# A nanobody against an acyl carrier protein from Eubacteriales

The surface covered by the nanobody comprised a largely hydrophobic helix face and an adjoining loop, both bordered by acidic side chains. The target was an acyl carrier protein from Eubacteriales. All structures and binding effects here were computed, not measured, and may be mistaken.

Target sequence: MNDKLLEILDGTIGKQLTVNIAKIGEKDNLFDYGLDSIGFINVVIELEKQYDIFIDEDDLDLDTFNNIEHIRKYVQQKVDEKEL

Starting nanobody: QVQLQESGGGLVQAGGSLRLSCAASERLSDTYVVGWFRQGPGKEREFAAAIYLRGDRTYYADSVKGRFTISRDNDKNTVYLQMNSLKPDDTAVYYCAAIDLSNNGNLYDYIDEGYWGQGTQVTVSS

Predicted structure:
Amino acid sequence: MNDKLLEILDGTIGKQLTVNIAKIGEKDNLFDYGLDSIGFINVVIELEKQYDIFIDEDDLDLDTFNNIEHIRKYVQQKVDEKEL
Amino acid sequence: QVQLQESGGGLVQAGGSLRLSCAASERLSDTYVVGWFRQGPGKEREFAAAIYLRGDRTYYADSVKGRFTISRDNDKNTVYLQMNSLKPDDTAVYYCAAIDLSNNGNLYDYIDEGYWGQGTQVTVSS
Repeated sequence: MNDKLLEILDGTIGKQLTVNIAKIGEKDNLFDYGLDSIGFINVVIELEKQYDIFIDEDDLDLDTFNNIEHIRKYVQQKVDEKEL
Repeated sequence: QVQLQESGGGLVQAGGSLRLSCAASERLSDTYVVGWFRQGPGKEREFAAAIYLRGDRTYYADSVKGRFTISRDNDKNTVYLQMNSLKPDDTAVYYCAAIDLSNNGNLYDYIDEGYWGQGTQVTVSS
């Protein structure tokens, strides 16, 4: 499946995860699968680079910005805002 | 090679404040992330705060969010960690690390193989 977000996550934190990223549910907390705060920072920076977006620091709440579903929706929102 | 020097640690009463400094031996480009990590007695080294120099983006561990503030000087040579409302659990040796994301972009490689300073001891008494 061609999924740009999953490719970015796998390339950024895939080695830290306890299972293959494709086997993690989109609502599952990535911190339960090996993500830590350092990996989280890597993900944020890589998302900004790959999507050419700016991620607001107020939006980087580890209690919510911790699963694929939220990240996907957030990135899509930021990409949509950039195109306006 | 970039060298880092931590300073500003000390003994402080609970509820007090300290400001740590991480001075780099040379100017860091905006592709760098500078992070503060800490290791308390008998604990693993853990992330505390980081700043990505492009846009001064800041990141905090939940345990310090709202109490610690990371910032940098105008020349990007020194990064500060302002620690307020200190608790005994904040007692640790604090280390800074600097990682250039233009080359690899993977903080994990840097942490495992990275350029750690001597650290600065912070002791918070009750």

Residues are numbered sequentially along each chain, without an antibody numbering scheme. Each variant was built from and compared with the baseline, the best design up to that point. Substitutions are always in the nanobody, which at the start had no reliably modelled binding mode.

## The CDRs along the helix and its adjoining loop

Val33 to Ile in CDR1, combined with Gly55 to Arg in CDR2, ranked better and became the baseline. A defined complex emerged, with Arg55 lying against the target's loop residue Phe54 and Ile33 only grazing its Ile41 and Ile45. Both substitutions added side-chain surface, but their contributions were not separated.

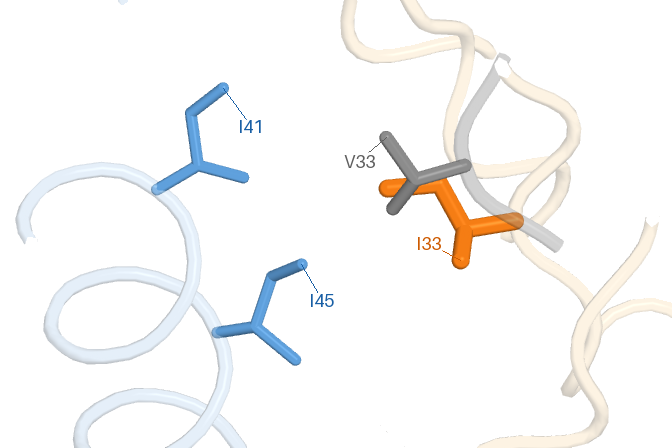
Val33 to Ile near target Ile41 and Ile45, with the old side chain in gray, the new one in orange and target residues in blue. Each close-up shows one of several predicted models, with close polar atoms joined by dashes; a bond that most other predictions lack is treated as absent in the text.

With Tyr59 to Arg in CDR2 and Tyr108 to Lys in CDR3, predicted affinity was far lower. Tyr59 had rested on the target's Ile41, while Tyr108 had covered its Ile38 and Gly39 and hydrogen bonded to Gln16 and Asp36. No dependable complex remained, suggesting that charged side chains suited at least one of these hydrophobic patches poorly.

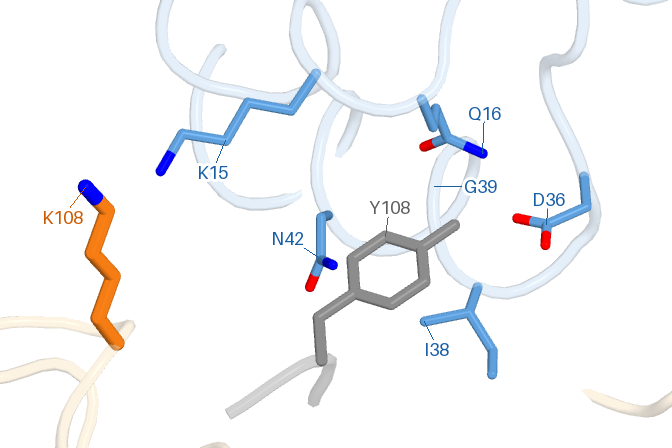
Tyr108 to Lys, overlaid on the baseline's pose, near target Gln16, Asp36, Ile38 and Gly39.

Arg55 to Lys with Leu107 to Ile in CDR3 ranked worse. The original residues had contacted the target's Phe54 and Ile41, respectively, and the variant's placement was uncertain. Charge and hydrophobicity were conserved, so side-chain shape may have mattered at either position.

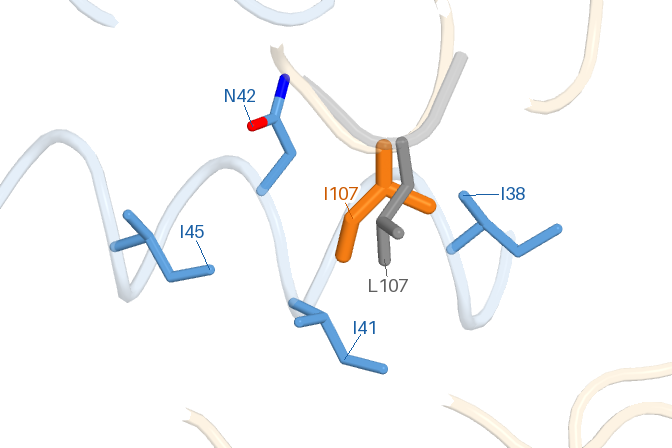
Leu107 to Ile beside target Ile38, Ile41, Asn42 and Ile45.

Computed binding went down when Arg55 to Trp was paired with Arg57 to Asp in CDR2. Arg57 had formed a salt bridge with the target's Glu48, lain against Phe54 and Ile55, and hydrogen bonded to the Ile55 backbone. The variant did not dock convincingly. Aspartate could have repelled Glu48, although the tryptophan may also have contributed.

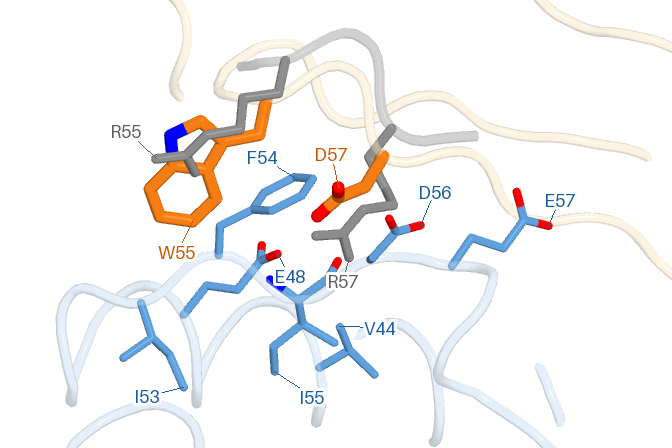
Arg57 to Asp and Arg55 to Trp near target Glu48, Phe54 and Ile55.

Tyr59 to Ala plus Asn106 to Gly in CDR3 ranked lower. These substitutions removed side chains that had touched the target's Ile41 and Asn42, respectively. The loss of surface against the helix plausibly explained why the complex was no longer well defined.

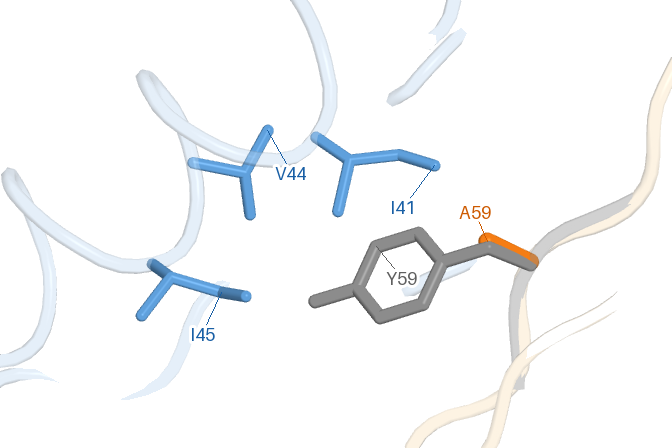
Tyr59 to Ala, overlaid on the baseline's pose, near target Ile41, Val44 and Ile45.

A variant combining Tyr52 to His in CDR2, Arg55 to Tyr, Tyr59 to Trp and Tyr108 to Leu ranked about level with the baseline. His52 and Tyr55 kept the contacts with the target's Ile45 and Phe54, and Trp59 extended beyond Ile41 to Phe40, Val44 and Leu60. Leu108 still met Gln16 and Ile38 but lacked the tyrosine's hydrogen bonds. Gains and losses may have cancelled.

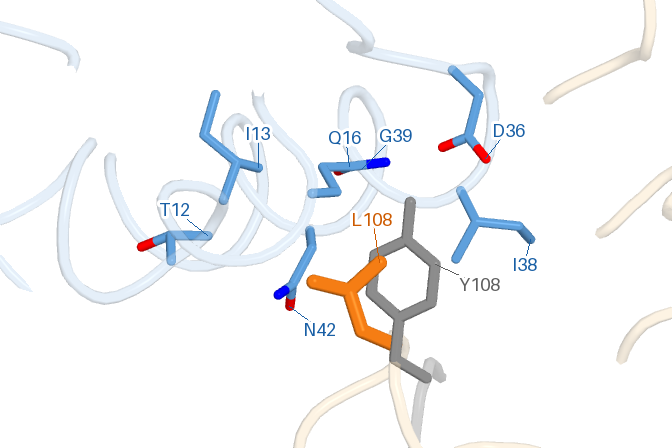
Tyr108 to Leu near target Gln16, Asp36, Ile38 and Gly39.

Predicted affinity was lower for Tyr52 to Leu with Arg57 to His. The ring against the target's Ile45 was gone, and the shorter, mostly neutral histidine was unlikely to replace the salt bridge to Glu48. Either change could have left the binding mode unresolved.

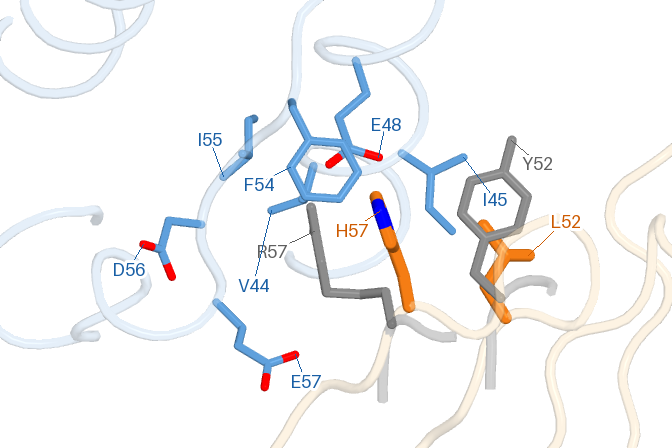
Arg57 to His and Tyr52 to Leu near target Ile45, Glu48, Phe54 and Ile55.

Tyr52 to Phe alone ranked worse. Although only a hydroxyl was removed, the nanobody could no longer be placed reliably. The tyrosine's contact with the target's Ile45 did not explain this. Since histidine had been tolerated in combination, the position may have preferred a ring with a polar group.

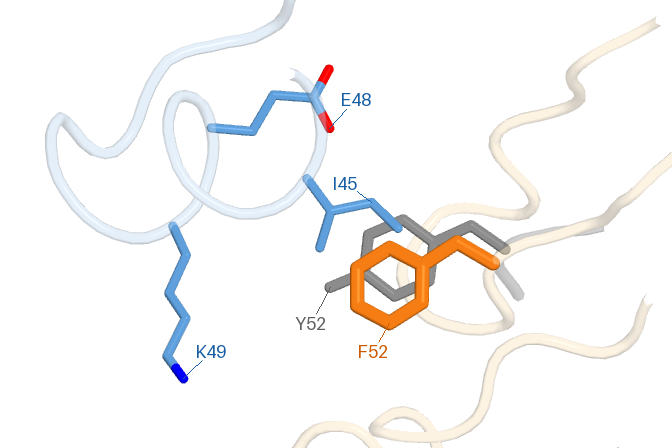
Tyr52 to Phe near target Ile45, Glu48 and Lys49.

Together, Leu28 to Ile in CDR1, Tyr52 to Ser, Asp56 to Gly in CDR2 and Gly105 to Tyr in CDR3 lowered computed binding. Of the original residues, only Tyr52 had touched the target consistently, at Ile45. Losing its ring was a plausible, though not isolated, cause of the poorly defined complex.

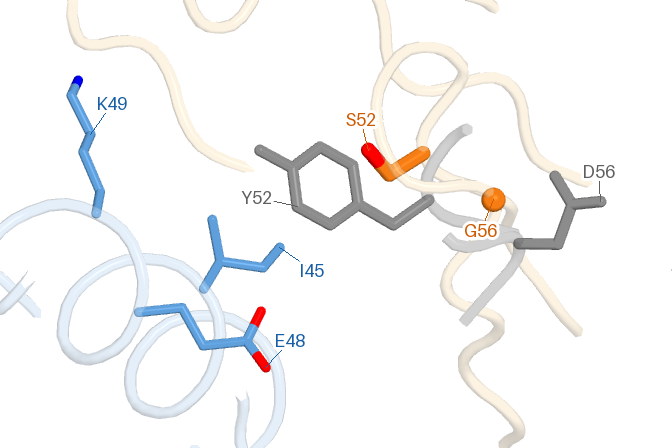
Tyr52 to Ser and Asp56 to Gly near target Ile45, Glu48 and Lys49.

Arg55 to Val with Tyr108 to Leu left predicted affinity essentially unchanged. Val55 still touched the target's Phe54, and Leu108 covered Gln16, Ile38 and Gly39 without hydrogen bonding. In this baseline, nonpolar contact appeared sufficient at both positions.

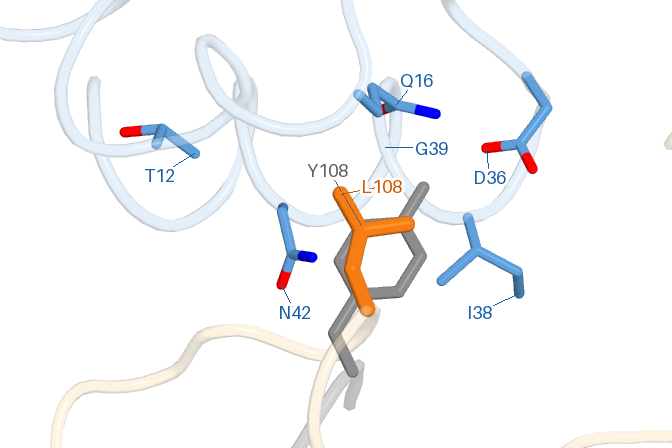
Tyr108 to Leu beside target Gln16, Ile38 and Gly39.

Tyr52 to Gly and Tyr59 to Asp together ranked far worse. The rings covering the target's Ile45 and Ile41 were both removed, and no credible complex was obtained. Placing a carboxylate beside hydrophobic residues on an acidic protein probably added to the cost.

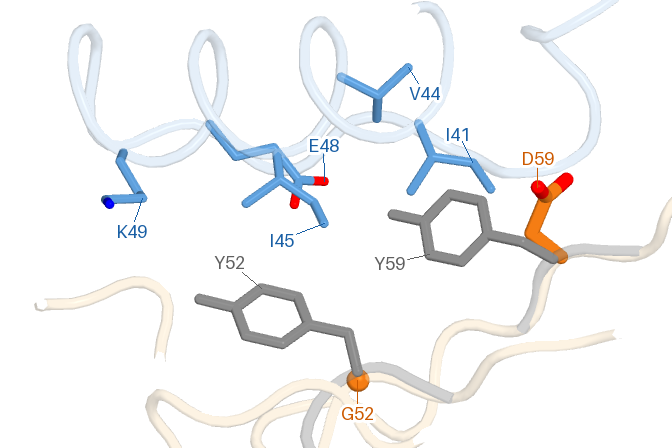
Tyr59 to Asp and Tyr52 to Gly, overlaid on the baseline's pose, near target Ile41, Val44 and Ile45.

Leu101 to Ile in CDR3 made no appreciable difference to the ranking. Both isomers lay against the target's Ile45, suggesting that this contact tolerated either branching pattern. Nearby, the nanobody's Asn106 gained a hydrogen bond to the backbone of target Thr12, while Tyr108 lost one to Gln16.

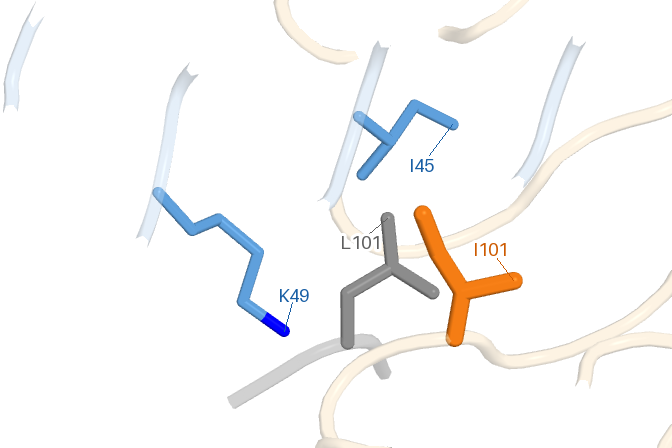
Leu101 to Ile near target Ile45 and Lys49.

## CDR2 around Glu48 and the target loop

Arg57 to Met raised predicted affinity, and the variant became the baseline. Met57 gave up the salt bridge to the target's Glu48 and settled against its Ile55, Glu57 and Leu60. The nanobody's Arg55 took over both that salt bridge and the hydrogen bond to the Ile55 backbone, and its Thr58 backbone bonded to Glu57. The gain probably came from adding hydrophobic contact while a neighbor preserved the polar interactions.

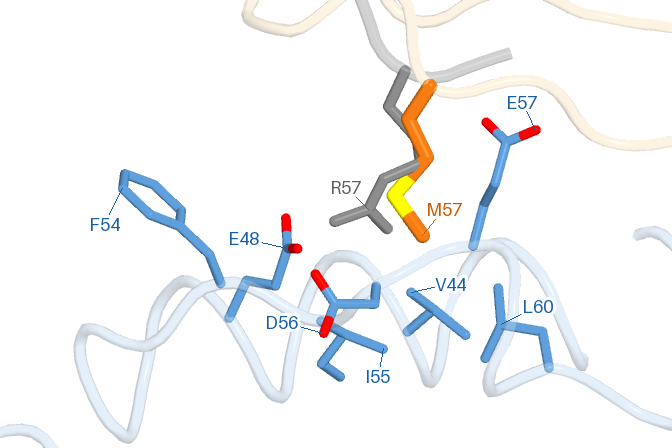
Arg57 to Met among target Glu48, Ile55, Glu57 and Leu60.

Tyr52 to Leu, this time alone, ranked lower. The complex persisted, but leucine hardly reached the target's Ile45, where tyrosine had made steady contact. Hydrophobicity alone seemed insufficient at this position.

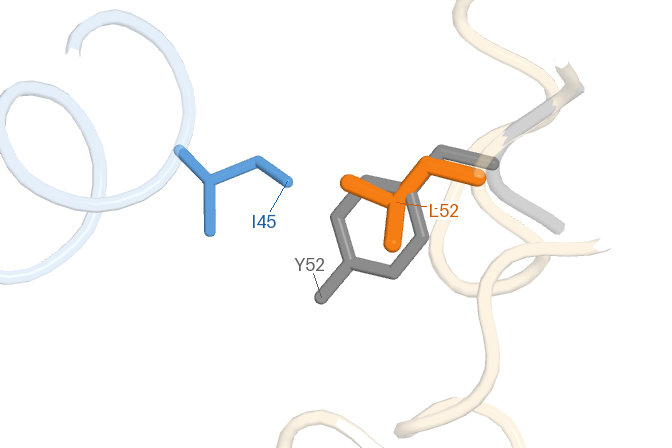
Tyr52 to Leu beside target Ile45.

Computed binding went down sharply with Met57 to Phe, and no clear binding mode survived. The flexible, unbranched methionine had fitted against the target's Ile55, Glu57 and Leu60, where a rigid ring may have been hard to accommodate.

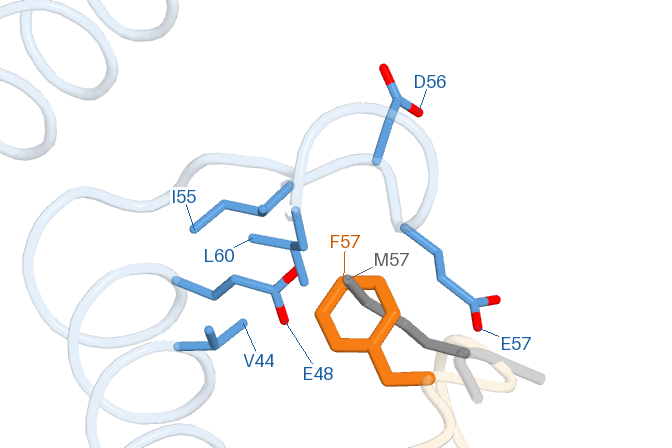
Met57 to Phe near target Ile55, Glu57 and Leu60.

Returning Arg55 to Gly ranked far worse. It removed the salt bridge to the target's Glu48, the contact with Phe54 and the hydrogen bond to the Ile55 backbone. The model lost its defined placement, consistent with Arg55 anchoring this side of the interface.

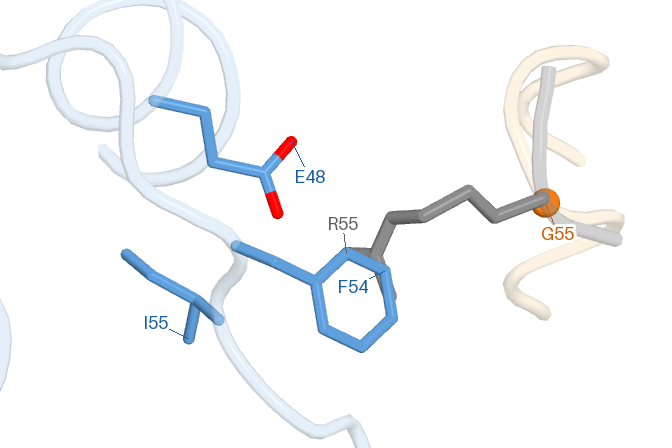
Arg55 to Gly near target Glu48, Phe54 and Ile55.

For Arg55 to Val, predicted affinity was much lower, and the docking was again uncertain. Valine had been tolerated earlier, when Arg57 still paired with the target's Glu48. With Met57 in place, neither position could supply that charge, which likely explained the difference.

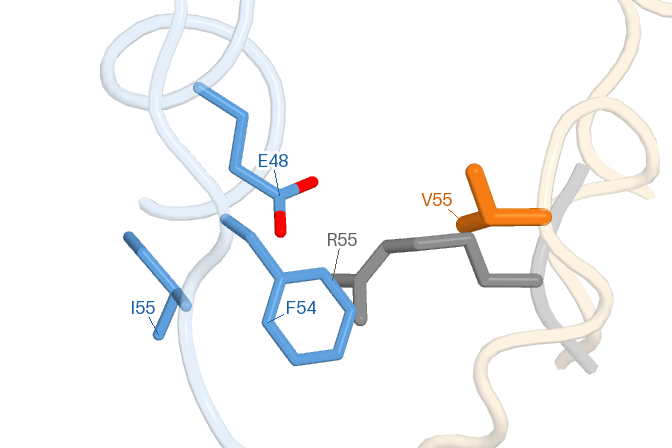
Arg55 to Val near target Glu48, Phe54 and Ile55.

## CDR2 and CDR3 at the margins of the site

Thr58 to Arg in CDR2 with Gly105 to Thr ranked far higher and was carried forward. Arg58 kept the backbone hydrogen bond to the target's Glu57 and replaced the threonine's side-chain hydrogen bond with a salt bridge. Gly105 had only brushed the target's Lys49, whereas Thr105 hydrogen bonded to Glu46. Both substitutions complemented acidic residues, and either could have driven the gain.

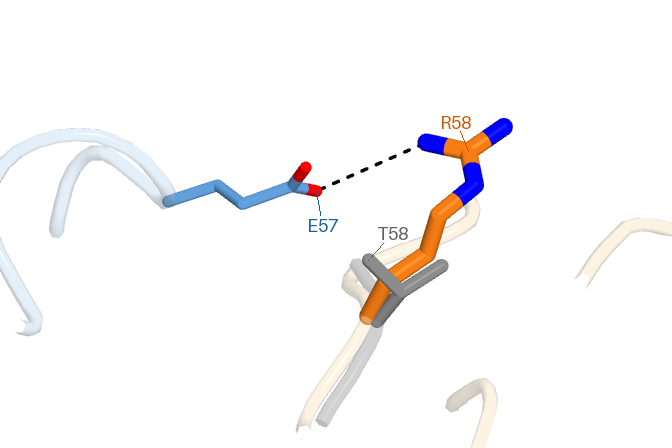
Thr58 to Arg beside target Glu57.

Computed binding went up with Arg54 to Ser in CDR2 plus Ile99 to Leu, Asn103 to Glu and Tyr110 to Trp in CDR3, and all were retained. Only Trp110 made steady contact, reaching the target's Ile38, which the smaller tyrosine had not consistently touched. Elsewhere, Tyr59 gained contact with target Phe40 and the Thr105 backbone bonded to Asn42, while the nanobody's Lys65 and Asn106 lost hydrogen bonds. Better coverage of the helix was a plausible explanation, but no substitution was isolated.

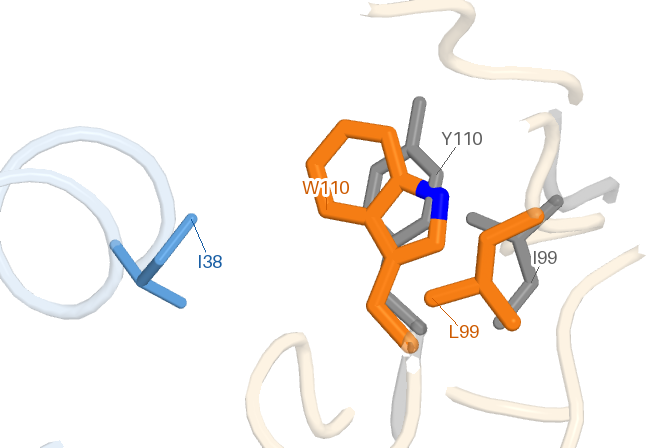
Tyr110 to Trp and Ile99 to Leu, shown with target Ile38.

## The complete interface

That variant was the best overall, ranking far better than the start and giving a confidently predicted interface.

Final nanobody: QVQLQESGGGLVQAGGSLRLSCAASERLSDTYIVGWFRQGPGKEREFAAAIYLSRDMRYYADSVKGRFTISRDNDKNTVYLQMNSLKPDDTAVYYCAALDLSENTNLYDWIDEGYWGQGTQVTVSS

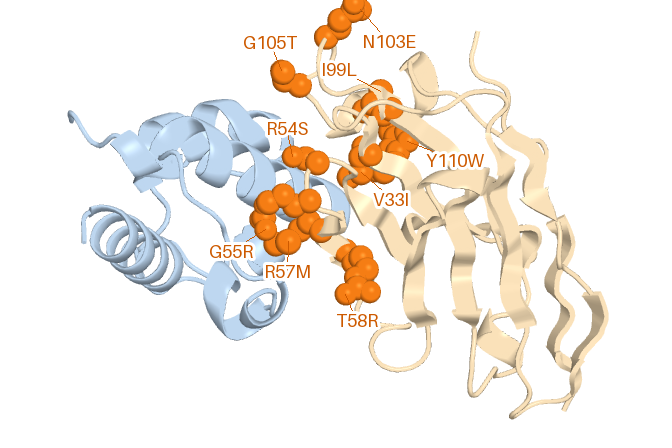
The whole final complex, with the target in pale blue, the nanobody in pale orange and side chains that differ from the start as orange spheres.

The predictions favored broad hydrophobic coverage of the target helix. Its Ile38 was covered by the nanobody's framework Phe37 and Phe47 and by Tyr108 and Trp110, and its Ile41 by Phe47, Tyr59 and Leu107. The backbones of Thr105 and Leu107 hydrogen bonded to target Asn42. Position 59 appeared to need a large aromatic side chain, position 108 tolerated leucine in place of tyrosine, and position 52, against target Ile45, did best with a polar ring such as tyrosine.

Along the target loop, the models favored arginine at nanobody position 55 to pair with Glu48, flexible methionine at 57 against Ile55 and Leu60, and, with less direct evidence, arginine at 58 to pair with Glu57. They argued against phenylalanine at 52 or 57, leucine at 52, and leaving Glu48 without a positive partner. Combined substitutions also suggested avoiding small side chains at 52 and 59, an acid at 57, and charges at 59 or 108.